# Fitting a minibinder to a YbjN domain-containing protein

How does a small protein grip a surface that mixes oily side chains with charges of both signs? Burying hydrocarbon pays, but taking water from a charge is costly unless a partner replaces it. That was the problem posed by our target, a YbjN domain-containing protein from Brevibacterium.

The target sequence: MTALDILHTWATNSDVEIDVVNDHHAVVVLPGEKKLKTAVSVKESHHSLDCQAFIIRRPDENHLTFATYLLRKNLELSMTAFAVDHLGDVYLRAAIPREAVTEDLIDRLMGEFLTVADSSFNELLVRGFITSMKKEWEWRVSRGESTRNLEAFRKILDPDAQKSDTRMSE

The starting 70-residue minibinder: NEILEIMNENLSFFDKIEFYQELHIKLMKKGLSPDDDDDDDDDEDEKKLKIIEKALEKMLDKVEKRKQNQ

The two are predicted to dock like this:
Amino acid sequence: MTALDILHTWATNSDVEIDVVNDHHAVVVLPGEKKLKTAVSVKESHHSLDCQAFIIRRPDENHLTFATYLLRKNLELSMTAFAVDHLGDVYLRAAIPREAVTEDLIDRLMGEFLTVADSSFNELLVRGFITSMKKEWEWRVSRGESTRNLEAFRKILDPDAQKSDTRMSE
Amino acid sequence: NEILEIMNENLSFFDKIEFYQELHIKLMKKGLSPDDDDDDDDDEDEKKLKIIEKALEKMLDKVEKRKQNQ
């Protein structure tokens, strides 16, 4: 029984979308609330199961503090770590010894991928893209268009909420 | 260059974020790396470009339909 066979069994039992790429590679898609889709690429070699999930593209700004945030978050993680590729794109990665792979391990591992990706996504957007998000908020407000997709960020983007928040927070 | 210009003219910030995510998913499912351009594999680069163009067309259509409903 290969690690990908175990992965496929886990995905079926968990009602998780899985796509087989080849005999050594499959992709599972984890549904989240804030980051709606987190795809985890799972590659099996002779010695390991190598997993990675794309999180967000290279930030537009605040590169040092953004990277520092990722490194500090890694101290809180169990089996995964944030990584940045040569383009600056952000991933979560894990490498598991093949002999350690069980359905229970895969369940905990995929739970971490999902939880970390979903819980960090909005913070990464703010830290890396605040200028673009402010421009889009201003654009939509000025034209009377919906700001629904920005509502989670209203405290940061809406000047009236910032004034109220500053007064309250001291 | 042309893809970036189309994205900047037609997609909101969140649409661009979604596009980049969907592109990574599509490439991943095809066994392709978004930046695996070891320079001597023009067939893979051409496949990537076609996938990118199709994903962009799909996203633009989605955005246009959303605008018509609003």
């Amino acid at each position: 029984m290969t690690a990908l066979d175990i992965l496929h069994t886990w995905a079926t039992n968990s009602d998780v979308e899985i796509d087989v790429v080849n005999d050594h590679h499959a992709v599972v898609v984890l549904p989240g609330e804030k980051k709606l889709k987190t795809a985890v690429s799972v590659k099996e070699s002779h010695h390991s199961l190598d997993c990675q999930a794309f999180i967000i593209r290279r930030p537009d700004e605040n590169h040092l503090t953004f990277a520092t945030y990722l490194l500090r978050k890694n101290l809180e993680l169990s089996m995964t770590a944030f990584a940045v590729d040569h383009l600056g794109d952000v991933y979560l990665r894990a490498a598991i010894p093949r002999e350690a792979v069980t359905e229970d391990l895969i369940d905990r591992l995929m739970g971490e991928f999902l939880t970390v990706a979903d819980s960090s996504f909005n913070e990464l957007l703010v830290r890396g893209f605040i200028t673009s998000m402010k421009k889009e908020w201003e654009w939509r407000v000025s034209r009377g268009e919906s700001t629904r997709n920005l509502e989670a960020f209203r405290k940061i983007l809406d000047p009236d909420a910032q004034k109220s928040d500053t007064r309250m927070s001291e | 260059n042309e893809i970036l210009e189309i994205m900047n003219e037609n997609l909101s910030f969140f649409d661009k974020i979604e596009f980049y995510q969907e592109l990574h998913i599509k490439l991943m499912k095809k066994g392709l790396s978004p930046d695996d351009d070891d320079d001597d594999d023009d067939d893979e680069d051409e496949k990537k470009l076609k996938i990118i163009e199709k994903a962009l067309e799909k996203m633009l259509d989605k955005v246009e339909k959303r605008k018509q409903n609003q």

Nothing was assayed; every structure and every effect on binding was a model's prediction. Each design mutated the best binder so far, the current lead, and was compared with it.

## Along the binder's second helix

We began with Q to N at position 21 and M to Q at position 28. Q21 had contacted the target's K35 and K37, and M28 its V27, A39 and S41. When binding was computed, the pair hurt. N21 kept a hydrogen bond to target K35, while Q28 only grazed the strands. Neither mutation could be blamed alone.

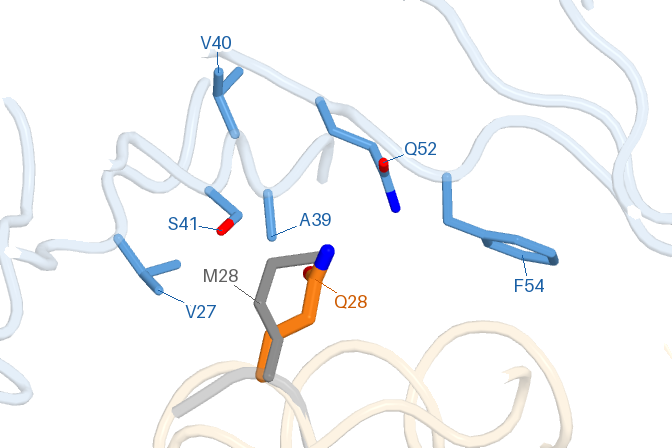
M to Q at position 28, with the old side chain gray, the new one orange and target residues, including V27, A39 and S41, blue. Only one of the repeated predictions is pictured each time, with dashes for its possible hydrogen bonds; some don't hold up in repeat predictions, and the text doesn't count them.

Next came F to L at position 13, F to H at position 14 and D to L at position 35. F13 had rested against the target's L125, F129, S132 and M133, F14 against its L150 and F153, and D35 against its H86 and L87. Together they made the binder far less sticky in the model. It could not be placed reliably, perhaps because hydrophobic packing had been lost.

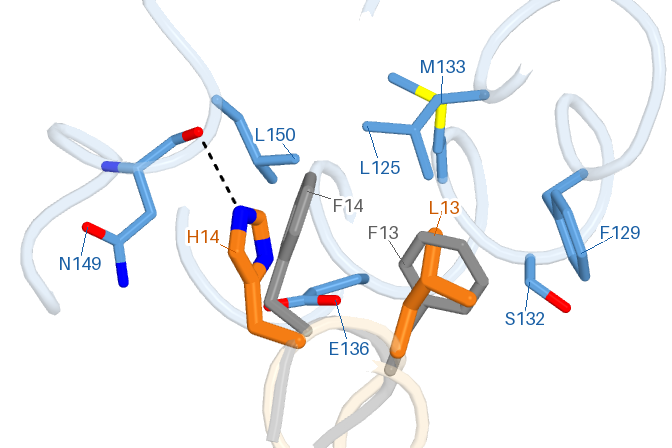
F to L at position 13 and F to H at position 14, near target F129, M133 and L150.

Another design paired F to M at position 14, facing target L150 and F153, with D to P at position 36, which had no steady partner. Against the current lead, predicted binding was stronger, and both mutations were kept. M14 lay against target E136, N149 and L150, its backbone hydrogen-bonding to E136, while P36 brushed target L87. Flexible methionine may have fitted better, or proline may have steadied the loop.

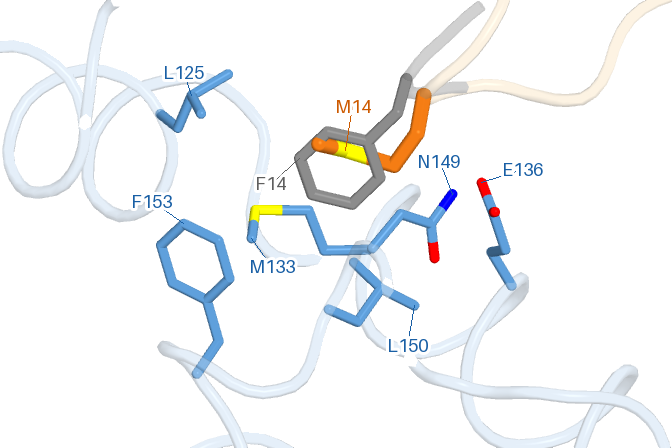
F to M at position 14, near target E136, N149, L150 and F153.

Then came F to G at position 13 and Q to V at position 21. F13 had covered target F129, S132 and M133; Q21 had touched target F54 and F121 and hydrogen-bonded to the backbone of target I55. The modelled interaction suffered badly. No dependable pose emerged, but glycine offers no side chain for packing, and valine none for hydrogen bonding.

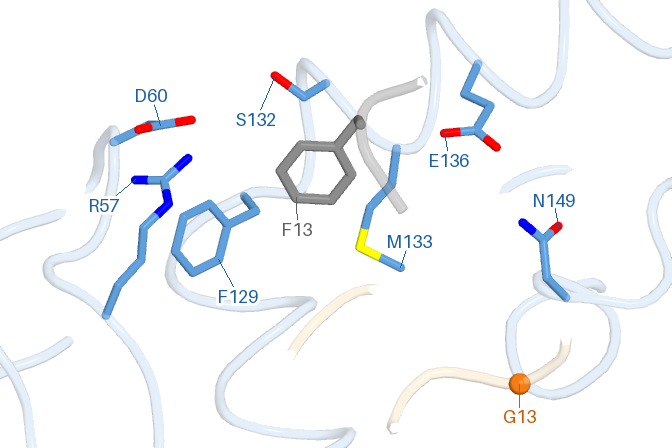
F to G at position 13, superimposed on the earlier pose near target F129, S132 and M133.

F to Q at position 13 altered that same patch, alongside Y to W at position 20. Y20 had touched target F54 and R57 and hydrogen-bonded to target D89. The predicted verdict was worsened binding. Q13 bonded to the target's D60 but left its F129 and M133, and W20 retained only target R57. Either loss could have mattered.

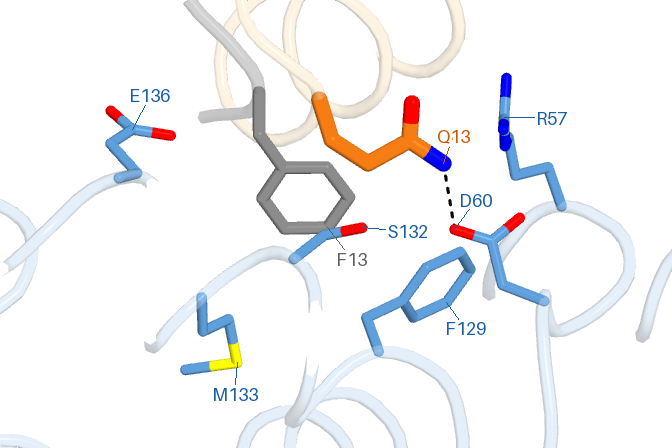
F to Q at position 13, near target D60, F129 and S132.

F to V at position 13, again facing target F129 and M133, came with E to Q at position 22, the salt-bridge partner of target K37. Evaluated in the model, these mutations hurt binding. V13 still reached the patch, while Q22 held nothing steadily. The smaller side chain or the missing charge was plausibly responsible.

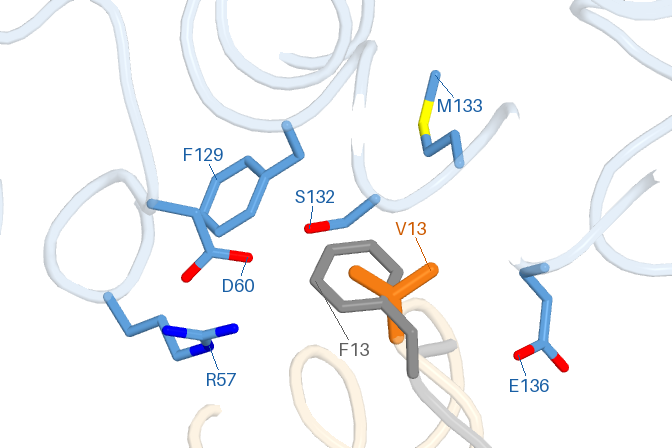
F to V at position 13, near target F129, M133 and E136.

## The binder's flanking loops

We turned to S to Q at position 12 and G to L at position 31. S12 had hydrogen-bonded to target E136, and G31 had skimmed target V21 and H25. The pair rendered the binder much less sticky in the prediction. Its placement was uncertain, so contacts offered no explanation, although these loops may need small residues.

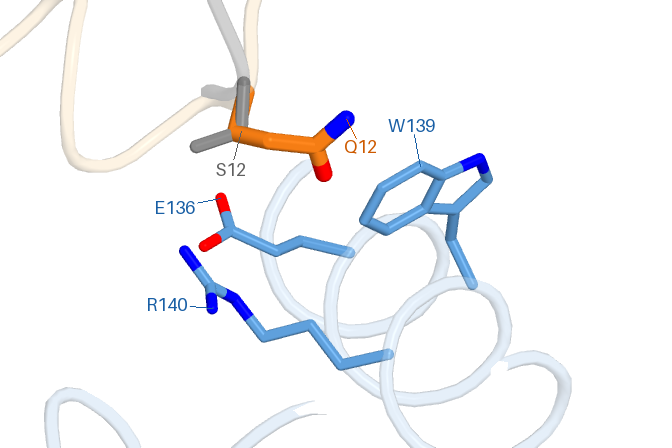
S to Q at position 12, near target E136, W139 and R140.

The next design carried K to A at position 26, which had no stable contact, and D to P at position 35, which had engaged target H86 and L87. Versus the current lead, computed binding was about equivalent, and the lead stayed. P35 gave up target H86, but P36 settled against target L87 and binder Q21 bonded to target K35, possibly compensating.

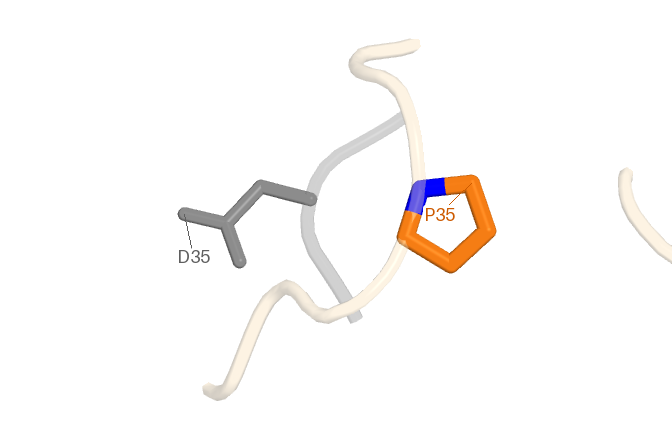
D to P at position 35, with the old binder superimposed on the new pose and no target residue near enough to draw.

## Across the target's strands

M to S at position 14 arrived with Q to W at position 21. M14 had met the target's E136, N149 and L150, and Q21 its F54, I55 and F121. The predicted interaction suffered greatly. Without a trustworthy pose, lost packing at 14 and crowding at 21 remained guesses.

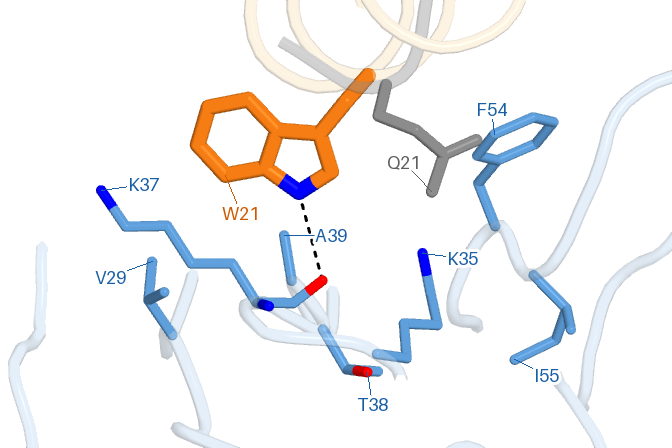
Q to W at position 21, near target K37, F54 and I55.

Three mutations followed: I to D at position 17, I to W at position 25 and K to M at position 29. I17 had touched target L125, I25 had touched target K37 and A39, and K29 had formed salt bridges with target E17 and D19. The computed verdict was sharply worsened binding. No clear pose was found. A charge beside leucine, added bulk and broken ion pairs were all plausible costs.

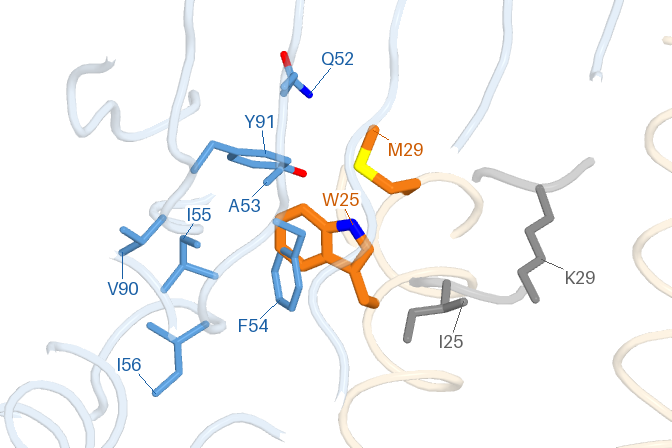
K to M at position 29 and I to W at position 25, overlaid on the earlier pose, with target Q52, F54 and Y91.

Next were Y to F at position 20 and D to N at position 35, residues that had hydrogen-bonded to target D89 and H86, respectively. On evaluation, they neither clearly helped nor hurt predicted binding, and were not kept. F20 touched only target R57, while N35 preserved its bond, suggesting that the tyrosine hydroxyl was dispensable here.

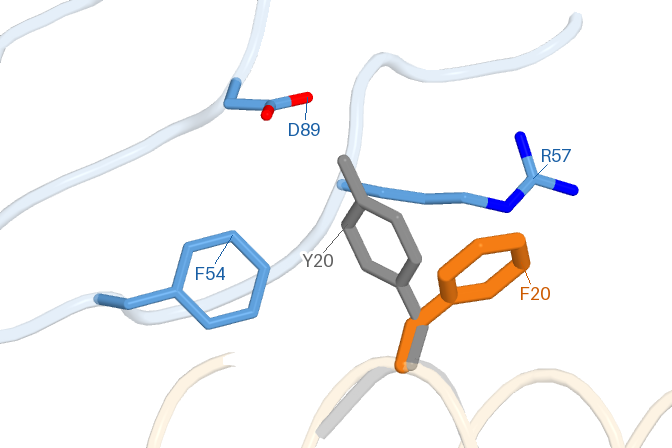
Y to F at position 20, near target F54, R57 and D89.

I to W at position 25 returned, now with D to H at position 37. I25 had sat against target K37 and A39, while binder D37 had just brushed target H86. This made the binder far less sticky in the model. W25 additionally reached target V29, but binder E22 lost its salt bridge to target K37. The large ring may have disturbed that pairing, although it was never tested alone.

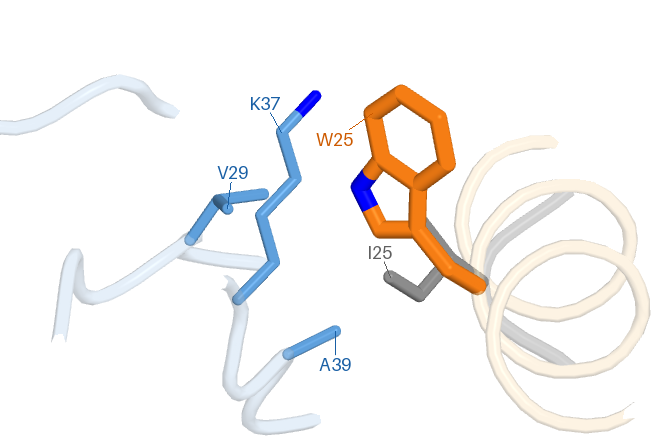
I to W at position 25, near target V29, K37 and A39.

Another design combined H to Y at position 24, P to Q at position 36 and D to Y at position 37. H24 had leaned on target F54; the other two had grazed target L87 and H86. Compared with the current lead, predicted binding was weaker. Y24 gained a hydrogen bond to target D89, but both mutated loop residues disengaged. Binder D35 lost its bond to target H86 and approached target D85, possibly causing repulsion.

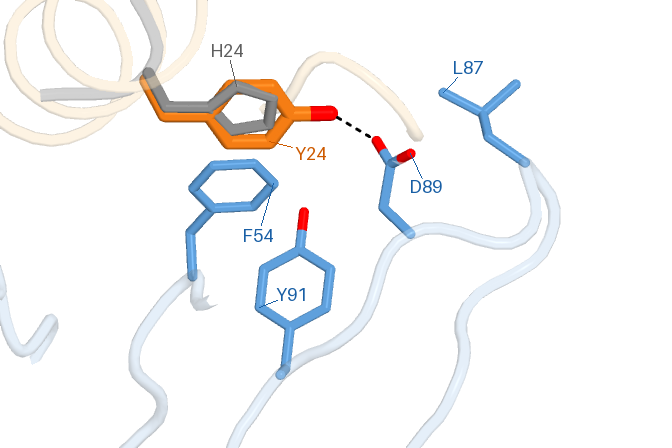
H to Y at position 24, near target F54, D89 and Y91.

Then came N to K at position 10, H to N at position 24 and M to Q at position 28. N10 had lacked a steady partner, H24 had met target F54, and M28 target V27, A39 and S41. The modelled interaction was essentially unaffected, so the lead stayed. N24 still touched target F54 and Q28 made only glancing contacts, suggesting some tolerance at both positions.

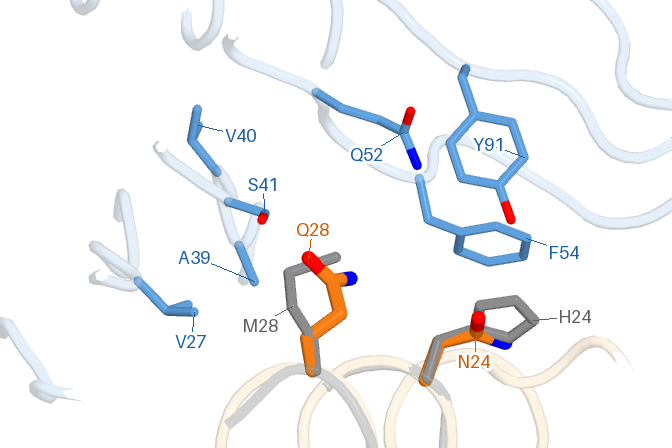
M to Q at position 28 and H to N at position 24, near target V27, S41 and F54.

## Around the target's D85, L87 and D89

Y to R at position 20 was combined with K to A at position 26 and M to Q at position 28. Y20 had bonded to target D89, K26 had no lasting contact, and M28 had rested on the strands. The predicted verdict was improved binding, and all three were carried forward. R20 formed a salt bridge with target D89, despite lying near the positive target R57. That bridge was a plausible cause, since the other mutations had appeared in designs without gains, but it was not isolated.

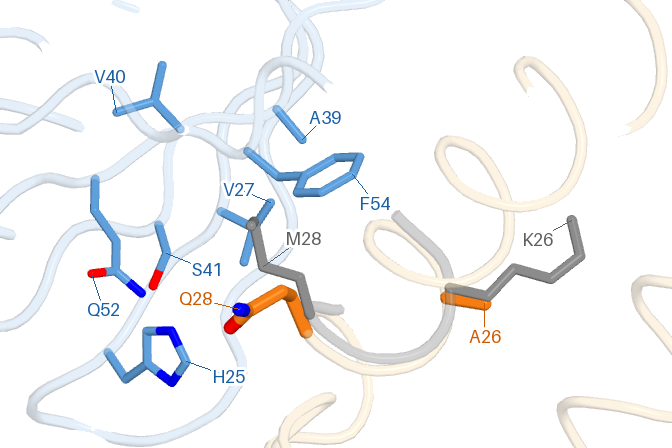
M to Q at position 28 and K to A at position 26, with target H25, V27, S41 and Q52.

P to Y at position 34 came with D to A at position 35. P34 had skimmed target Y91, and D35 had hydrogen-bonded to target H86. When binding was computed, the pair helped, and both were kept. Y34 and A35 both nestled against target L87. Added nonpolar contact, or removal of an acid near target D85, may have contributed.

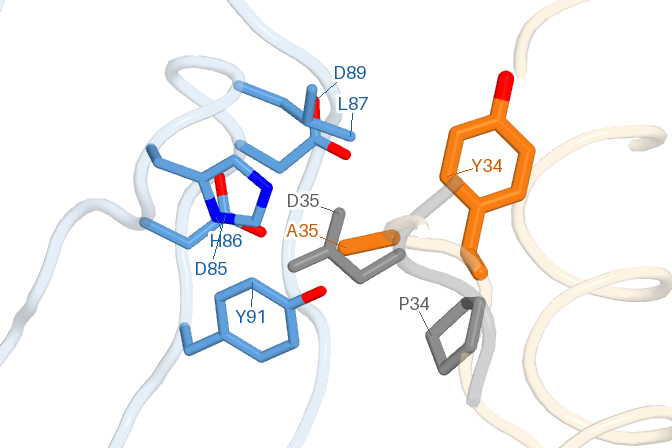
D to A at position 35 and P to Y at position 34, near target D85, H86, L87 and Y91.

## The whole interface

That design was the overall best, predicted to bind far better than the start. It retained M14, R20, A26, Q28, Y34, A35 and P36.

Its sequence: NEILEIMNENLSFMDKIEFRQELHIALQKKGLSYAPDDDDDDDEDEKKLKIIEKALEKMLDKVEKRKQNQ

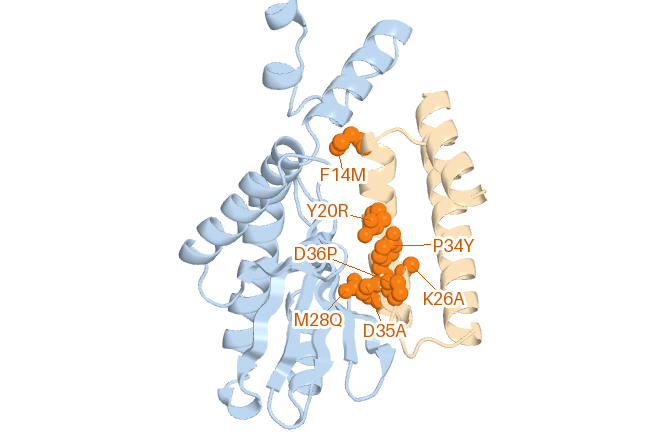
The final complex, with the target pale blue, the binder pale orange and side chains that differ from the start as orange spheres.

So what did this target want? Against its helices and the neighboring loops, the predictions favored a binder with a small hydrogen-bonding residue at 12, phenylalanine at 13, and hydrophobic methionine and isoleucine at 14 and 17. Across its strands, they favored glutamine at 21 and a compact hydrophobic residue at 25, surrounded by complementary charges: binder R20 for target D89, binder E22 for target K37, and binder K29 for target E17 and D19. Around target L87, they favored tyrosine and alanine at binder positions 34 and 35. Binder positions 24, 26 and 28 appeared more forgiving.

Because mutations came in groups, these preferences remained inferences. Still, the predictions argued against shrinking position 13, putting tryptophan at 21 or 25, charging position 17, enlarging 12 and 31 together, or sacrificing the salt bridges.